The target is a TusA family sulfurtransferase from Candidatus Bipolaricaulota, and the binder is a 122-residue nanobody.

Target sequence: MTRHHSSQKVLDLRGLKCPLTFVHLRLAFEEMNAGQLLRILIDDKLASVDVPKNAELEGHQVLSVKTLSDQLWEVCVRKAPFSDSPAS

Starting nanobody: QVQLVETGGGLVQAGGSLRLSCAASGNISRFNALGWYRQAPGKQRELVAAIASDGSTDYADSVQGRFTISRDNAKNAVYLQMNSLTPEDTAVYFCNAVRQDPRLPSRFLDYWGQGTQVTVSS

The site on the target takes in a loop from G15 to C18, a helical stretch from P19 to E31, and a second helical patch from D50 to L57. Nonpolar P19, L20, F22, V23 and L27 lie among polar and charged neighbours. Numbering runs sequentially along each chain and follows no antibody scheme. All structures and outcomes here are computed predictions, untested by experiment.

At the start, the nanobody's CDR1 rests on target P19, and CDR2 meets target L20 and H24. CDR3 covers target P19 and F22 and reaches R26, K53 and N54, while framework residues contact target V23, R26, L27 and E30. Each mutant is made from the current lead, the best design so far, and is compared with it.

Provided L104Y is present in CDR3, the binder's predicted hold on the target stays about the same. Neither leucine nor tyrosine keeps a steady contact with the target, so the added ring and hydroxyl appear to have nothing to work on. The starting design remains the current lead.

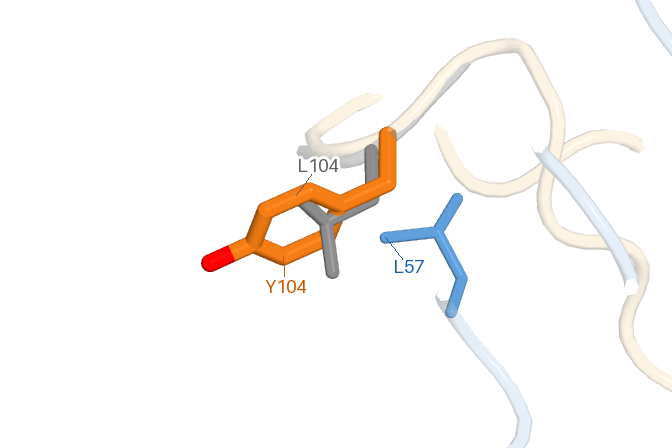
L104Y near target L57, with the old side chain in gray, the new one in orange and target residues in blue. These views use one predicted model apiece and draw its polar contacts as dashes; only those that persist from model to model count as bonds in the text.

Under D110N, also in CDR3, predicted binding is worse. The aspartate lies against target F22 and forms a salt bridge with R26, whereas asparagine only grazes target V23 and R26. Binder Y37 also loses its hydrogen bond to target R26, and binder V98 shifts from target F22 to P19. The two side chains are nearly the same size, which points to the lost negative charge as the cause. D110 stays.

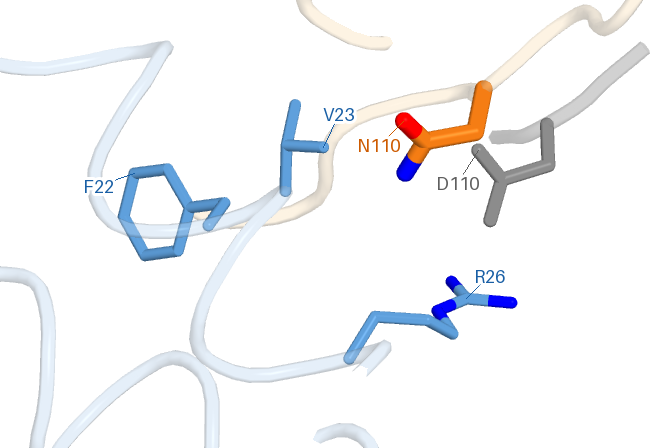
D110N with target F22, V23 and R26.

By the model's reckoning, the CDR3 mutant F108E is a far weaker binder than the current lead. The phenylalanine covers target P19 and F22. The mutant cannot be placed reliably on the target, so its contacts are unknown, but a charged carboxylate is probably a poor substitute for a ring on this nonpolar patch. The change is dropped.

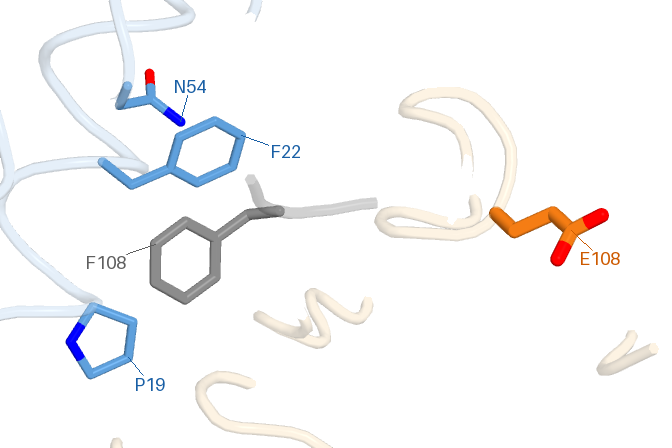
F108E laid onto the earlier design's pose, with target P19, F22 and N54.

Swapped into CDR1 of the current lead, A33W impairs predicted binding. Alanine touches target P19, and tryptophan reaches L20 as well. Binder R45 and V98 gain some packing, but binder Y37 loses its hydrogen bond to target R26, and binder L47 and A52 come away from target V23 and L20 respectively. The large ring seems to win its place by displacing its neighbours, and alanine is retained.

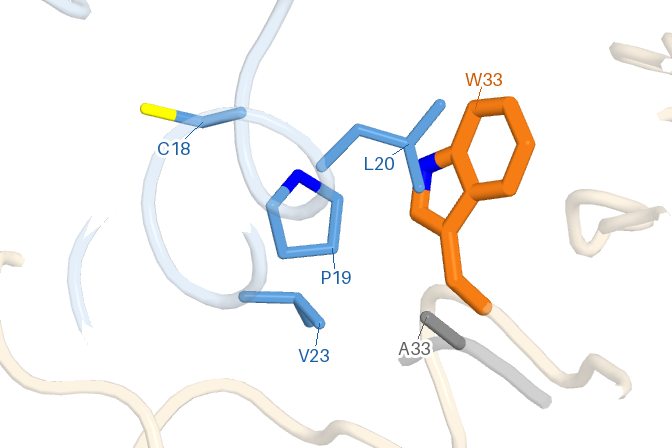
A33W with target C18, P19, L20 and V23.

With A52V in CDR2, the binder's hold on the target is expected to tighten. Alanine contacts only target L20, while valine spans P19 and L20. Its two extra methyl groups plausibly fill spare room over this nonpolar surface. The mutant becomes the current lead.

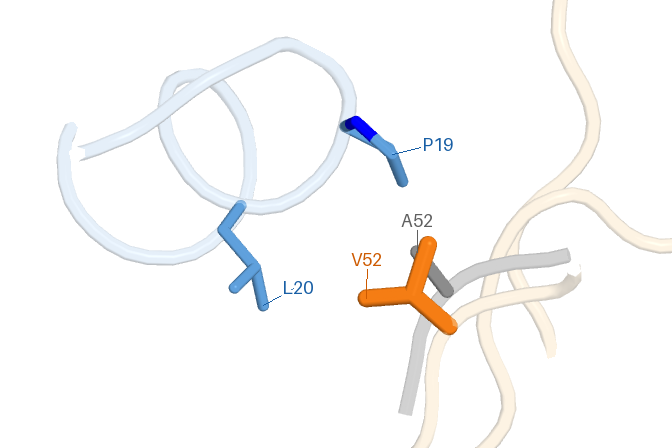
A52V with target P19 and L20.

Under F108N in CDR3, modelled binding is worse. In the current lead the ring lies against target C18, P19 and F22. Asparagine keeps only the F22 contact and adds a hydrogen bond to target N54, which apparently does not repay the lost nonpolar packing. The lead keeps F108.

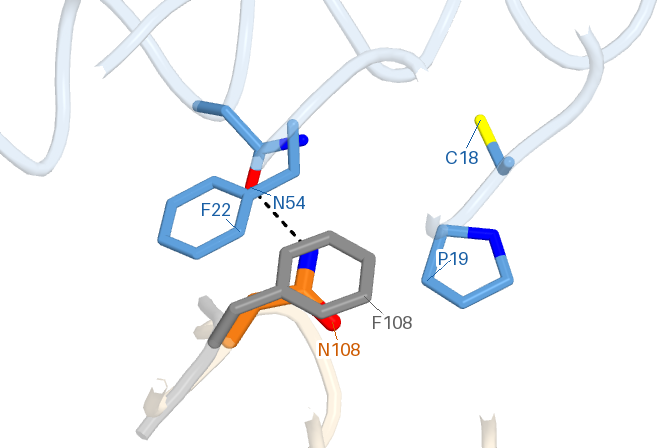
F108N with target C18, P19, F22 and N54.

The mutant combining V52Y and D58N in CDR2 with L104R in CDR3 is, by the model's reckoning, a stronger binder than the current lead. Y52 preserves valine's contacts with target P19 and L20, and it also lies along target K17 and hydrogen bonds to that residue's backbone. Binder position 58 trades packing on target L20 and a hydrogen bond to H24 for packing on target L16 and a hydrogen bond to the G15 backbone. R104, like the leucine before it, has no lasting contact.

Elsewhere, binder Y37 now touches and hydrogen bonds to target H24, and binder D54 gains a salt bridge with target K17. The likely benefit is that CDR2 grips the target loop as well as the helix, though no one change can take the credit. All three are carried forward.

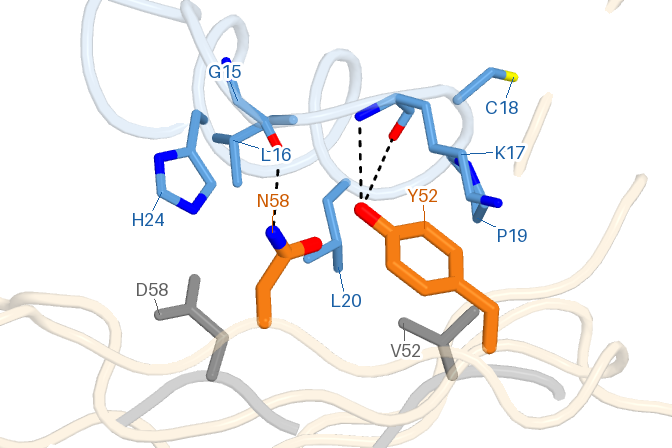
V52Y and D58N with target G15 through L20 and H24.

Swapped in together, A50Y and D54E in CDR2 and D110Y in CDR3 severely impair predicted binding. Y50 touches target L20 as alanine does, and E54 preserves the salt bridge with target K17. Y110 spreads over target F22, V23 and R26 but cannot pair with the arginine's charge, and binder N58 slips off target L16. The missing salt bridge fits the D110N result, although extra bulk at position 50 or 54 may also contribute. None of the three is kept.

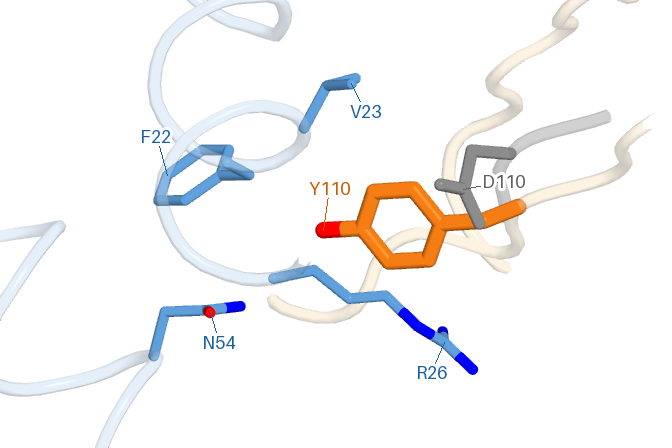
D110Y with target F22, V23, R26 and N54.

When Y52F and S56G in CDR2 accompany V98N in CDR3, the predicted hold on the target loosens greatly. F52 still covers target K17, P19 and L20 but has no hydroxyl to bond to the K17 backbone, and G56 gives up serine's hydrogen bond to the same lysine. N98 puts a polar amide where valine meets target P19 and V23. Binder N58 loses both its contacts with the target loop, while binder Q100 and S106 pick up some packing. A weaker grip on the loop and a polarity mismatch at position 98 are both plausible causes, and the lead is unchanged.

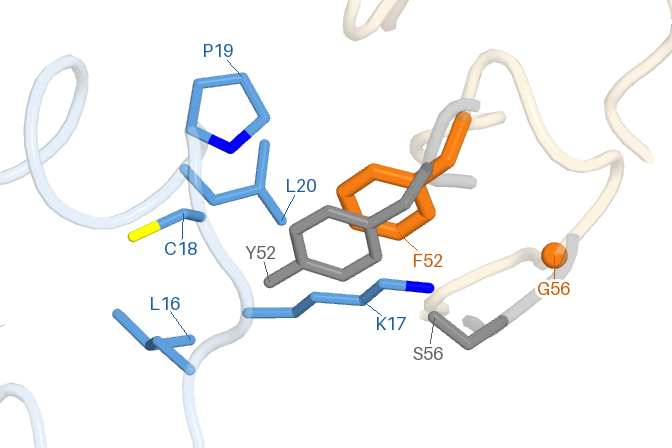
Y52F and S56G with target L16 through L20.

Under Y52F and N58D in CDR2 plus N96D in CDR3, computed binding is worse. F52 again keeps its packing without the bond to the target K17 backbone. D58 loses the bond to target G15 and only brushes L16, and binder position 96 hardly reaches target V23 in either form. Binder F108 gains a backbone hydrogen bond to target R26, but binder L47 and D110 lose packing on target H24 and F22 respectively. Weaker hydrogen bonding to the loop may again be involved, but its effect cannot be separated from that of two new negative charges. The set is discarded.

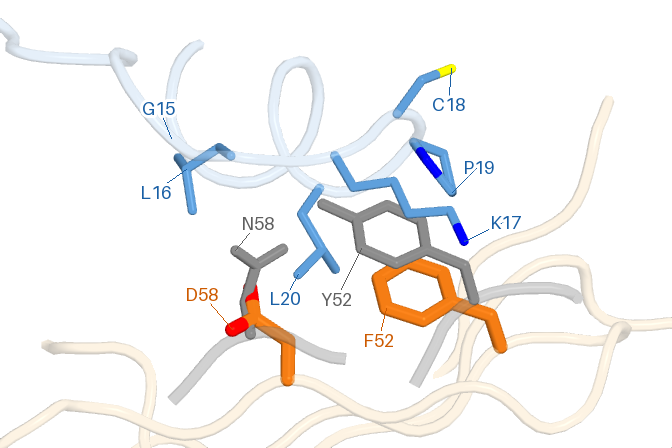
Y52F and N58D with target G15 through L20.

The mutant carrying Y52A in CDR2 with R99L and Q100P in CDR3 is modelled as a far weaker binder than the current lead. Alanine keeps none of the tyrosine's contacts with target K17, P19 and L20. The links from binder Y37 to target H24 and from binder D54 to target K17 go too. Positions 99 and 100 have no stable target contact before or after, although proline could reshape CDR3. Removing the tyrosine is the most visible loss, but it may not be the only one that matters. The lead stands.

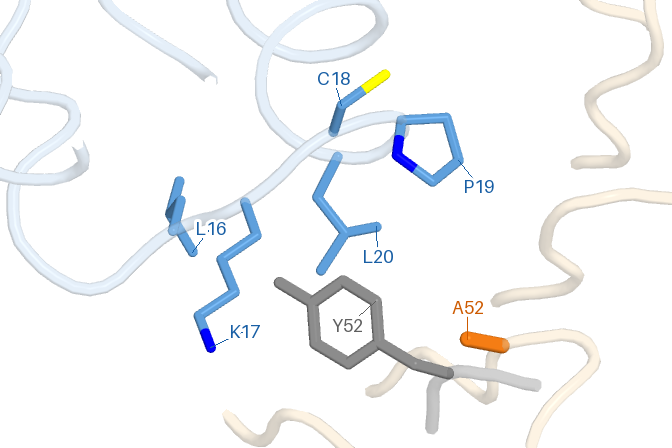
Y52A with target L16 through L20.

Swapped into CDR3, S106Q leaves predicted binding essentially unaltered. Serine and glutamine both just skim target N54 and L57, so the longer polar side chain seems to find no new partner at this edge of the site. Serine stays.

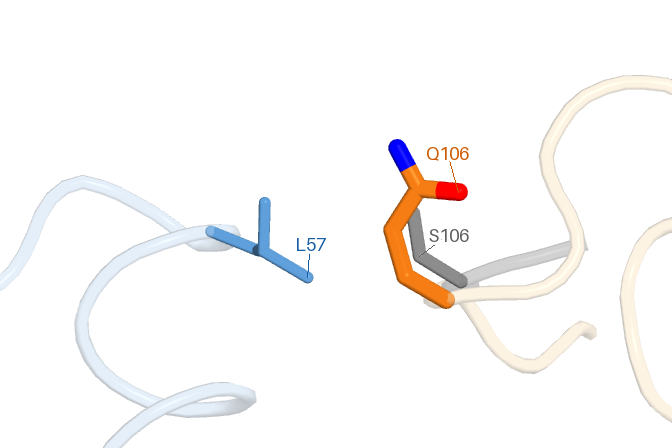
S106Q with target L57.

Provided F108W is present in CDR3, the binder's hold is predicted to tighten. Tryptophan retains the phenylalanine's packing on target P19 and F22, and its ring NH allows a new hydrogen bond to target D50. Set beside F108E and F108N, this suggests that a polar group pays here when the aromatic surface is preserved. W108 joins the current lead.

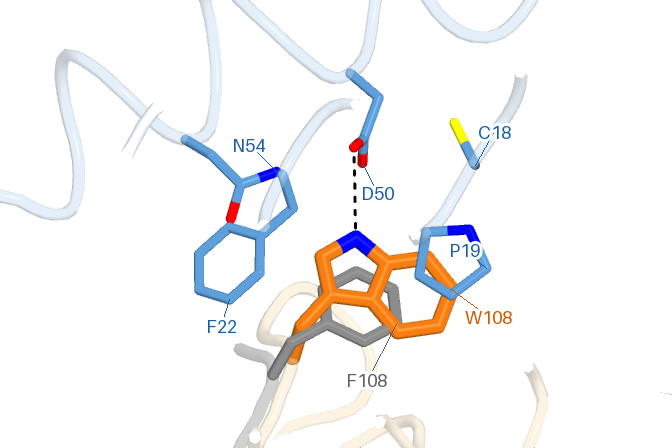
F108W with target C18, P19, F22, D50 and N54.

Under A33Y, Y52W and S106T, one in each CDR, predicted binding is far worse. Y33 extends from target P19 onto L20. W52 hydrogen bonds to the backbone of target C18 instead of K17 and keeps its packing only on L20. T106, like serine, makes glancing contact with target K53, N54 and L57. Binder D54 and S56 both let go of target K17, and binder A50 leaves target L20. Two enlarged side chains may be crowding the same spot, in line with the A33W result. None of these changes is adopted.

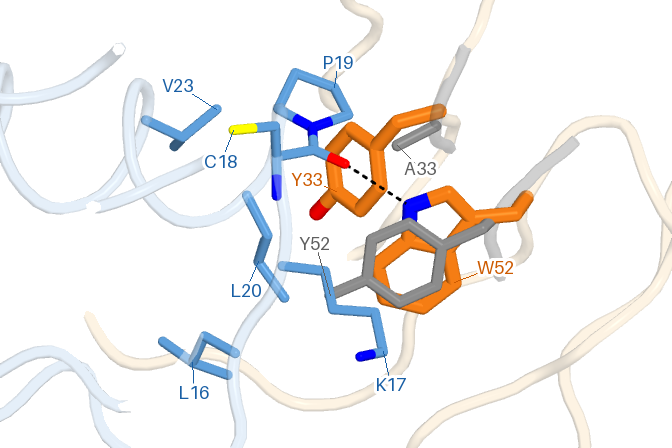
Y52W and A33Y with target L16 through L20 and V23.

By the model's reckoning, the CDR3 mutant V98W binds far more weakly than the current lead. Valine sits on target P19 and V23, and tryptophan adds F22. In exchange, binder D110 comes off target F22, binder W108 loses its bond to target D50, and binder R107 leaves target L57. The indole probably takes space that the rest of CDR3 needs, and valine is retained.

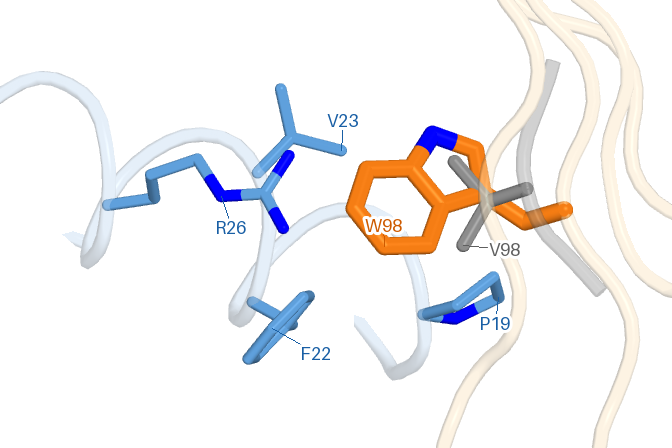
V98W with target P19, F22, V23 and R26.

Placed in CDR3 of the current lead, S106L makes no clear difference to computed binding. Leucine engages target K53, N54 and L57 as faintly as serine does. A nonpolar side chain thus seems to offer no more here than glutamine, and the lead keeps S106.

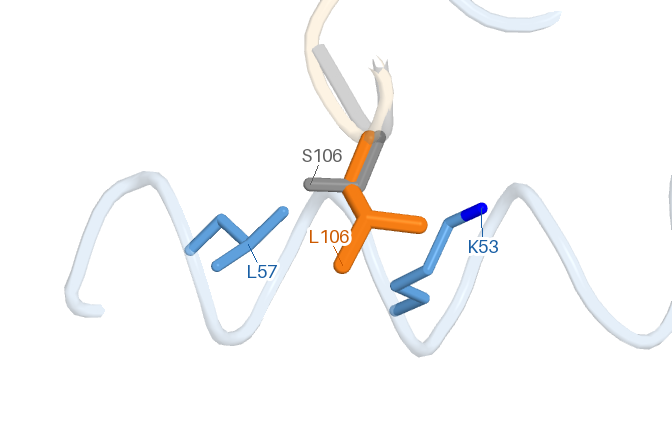
S106L with target K53 and L57.

With N58L in CDR2, the binder's hold is expected to stay about level. Leucine still rests on target L16 but cannot make asparagine's bond to the G15 backbone. Binder S56 loses its bond to target K17 and binder L47 leaves target L20, while binder A33 and W108 gain packing on target L20 and D50 respectively. The gains may offset the losses, and the bond to target G15 appears dispensable. N58 stays.

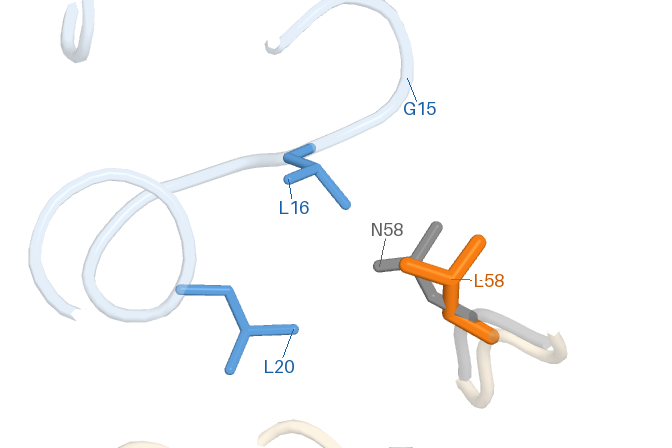
N58L with target G15, L16 and L20.

The best design overall carries A52Y, D58N, L104R and F108W relative to the start. It is predicted to bind far better than the starting nanobody, and its interface is modelled with confidence.

Final nanobody: QVQLVETGGGLVQAGGSLRLSCAASGNISRFNALGWYRQAPGKQRELVAAIYSDGSTNYADSVQGRFTISRDNAKNAVYLQMNSLTPEDTAVYFCNAVRQDPRRPSRWLDYWGQGTQVTVSS

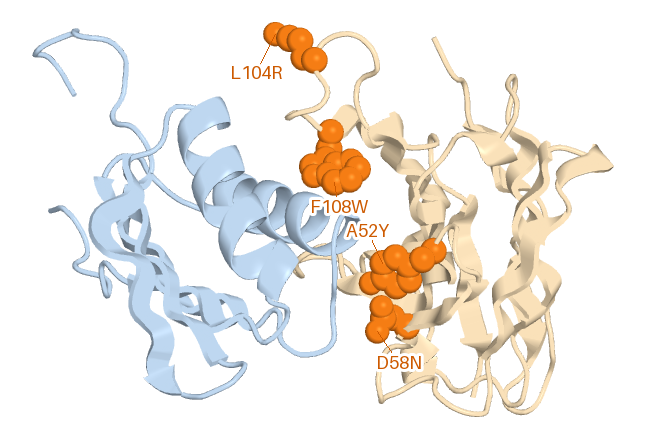
The whole final complex, with the target in pale blue, the binder in pale orange and the side chains that differ from the start as orange spheres.

For this target, the predictions favor a binder that covers the nonpolar surface of target P19, L20, F22 and V23 and makes polar contacts around it. Two aromatic binder residues do both jobs: Y52 lies on target P19 and L20 while bonding to the K17 backbone, and W108 lies on target P19 and F22 while bonding to D50. The tryptophan's benefit is seen on its own, whereas the evidence for the tyrosine comes from combined changes. Binder position 110 is best left as an aspartate paired with target R26. In support, binder D54 and S56 hold target K17, and framework residues Y37, R45, L47 and W112 line the target helix.

The predictions also favor keeping binder A33 and V98 compact, since large rings there add contacts of their own while disturbing their neighbours'. Binder positions 104 and 106 tolerate the single changes tried, and position 58 accepts either asparagine or leucine against target L16. The changes to avoid are added bulk at 33 or 98, a non-aromatic polar residue at 108, loss of the charge at 110 and, less certainly, any replacement of Y52 that gives up its bond to the target K17 backbone.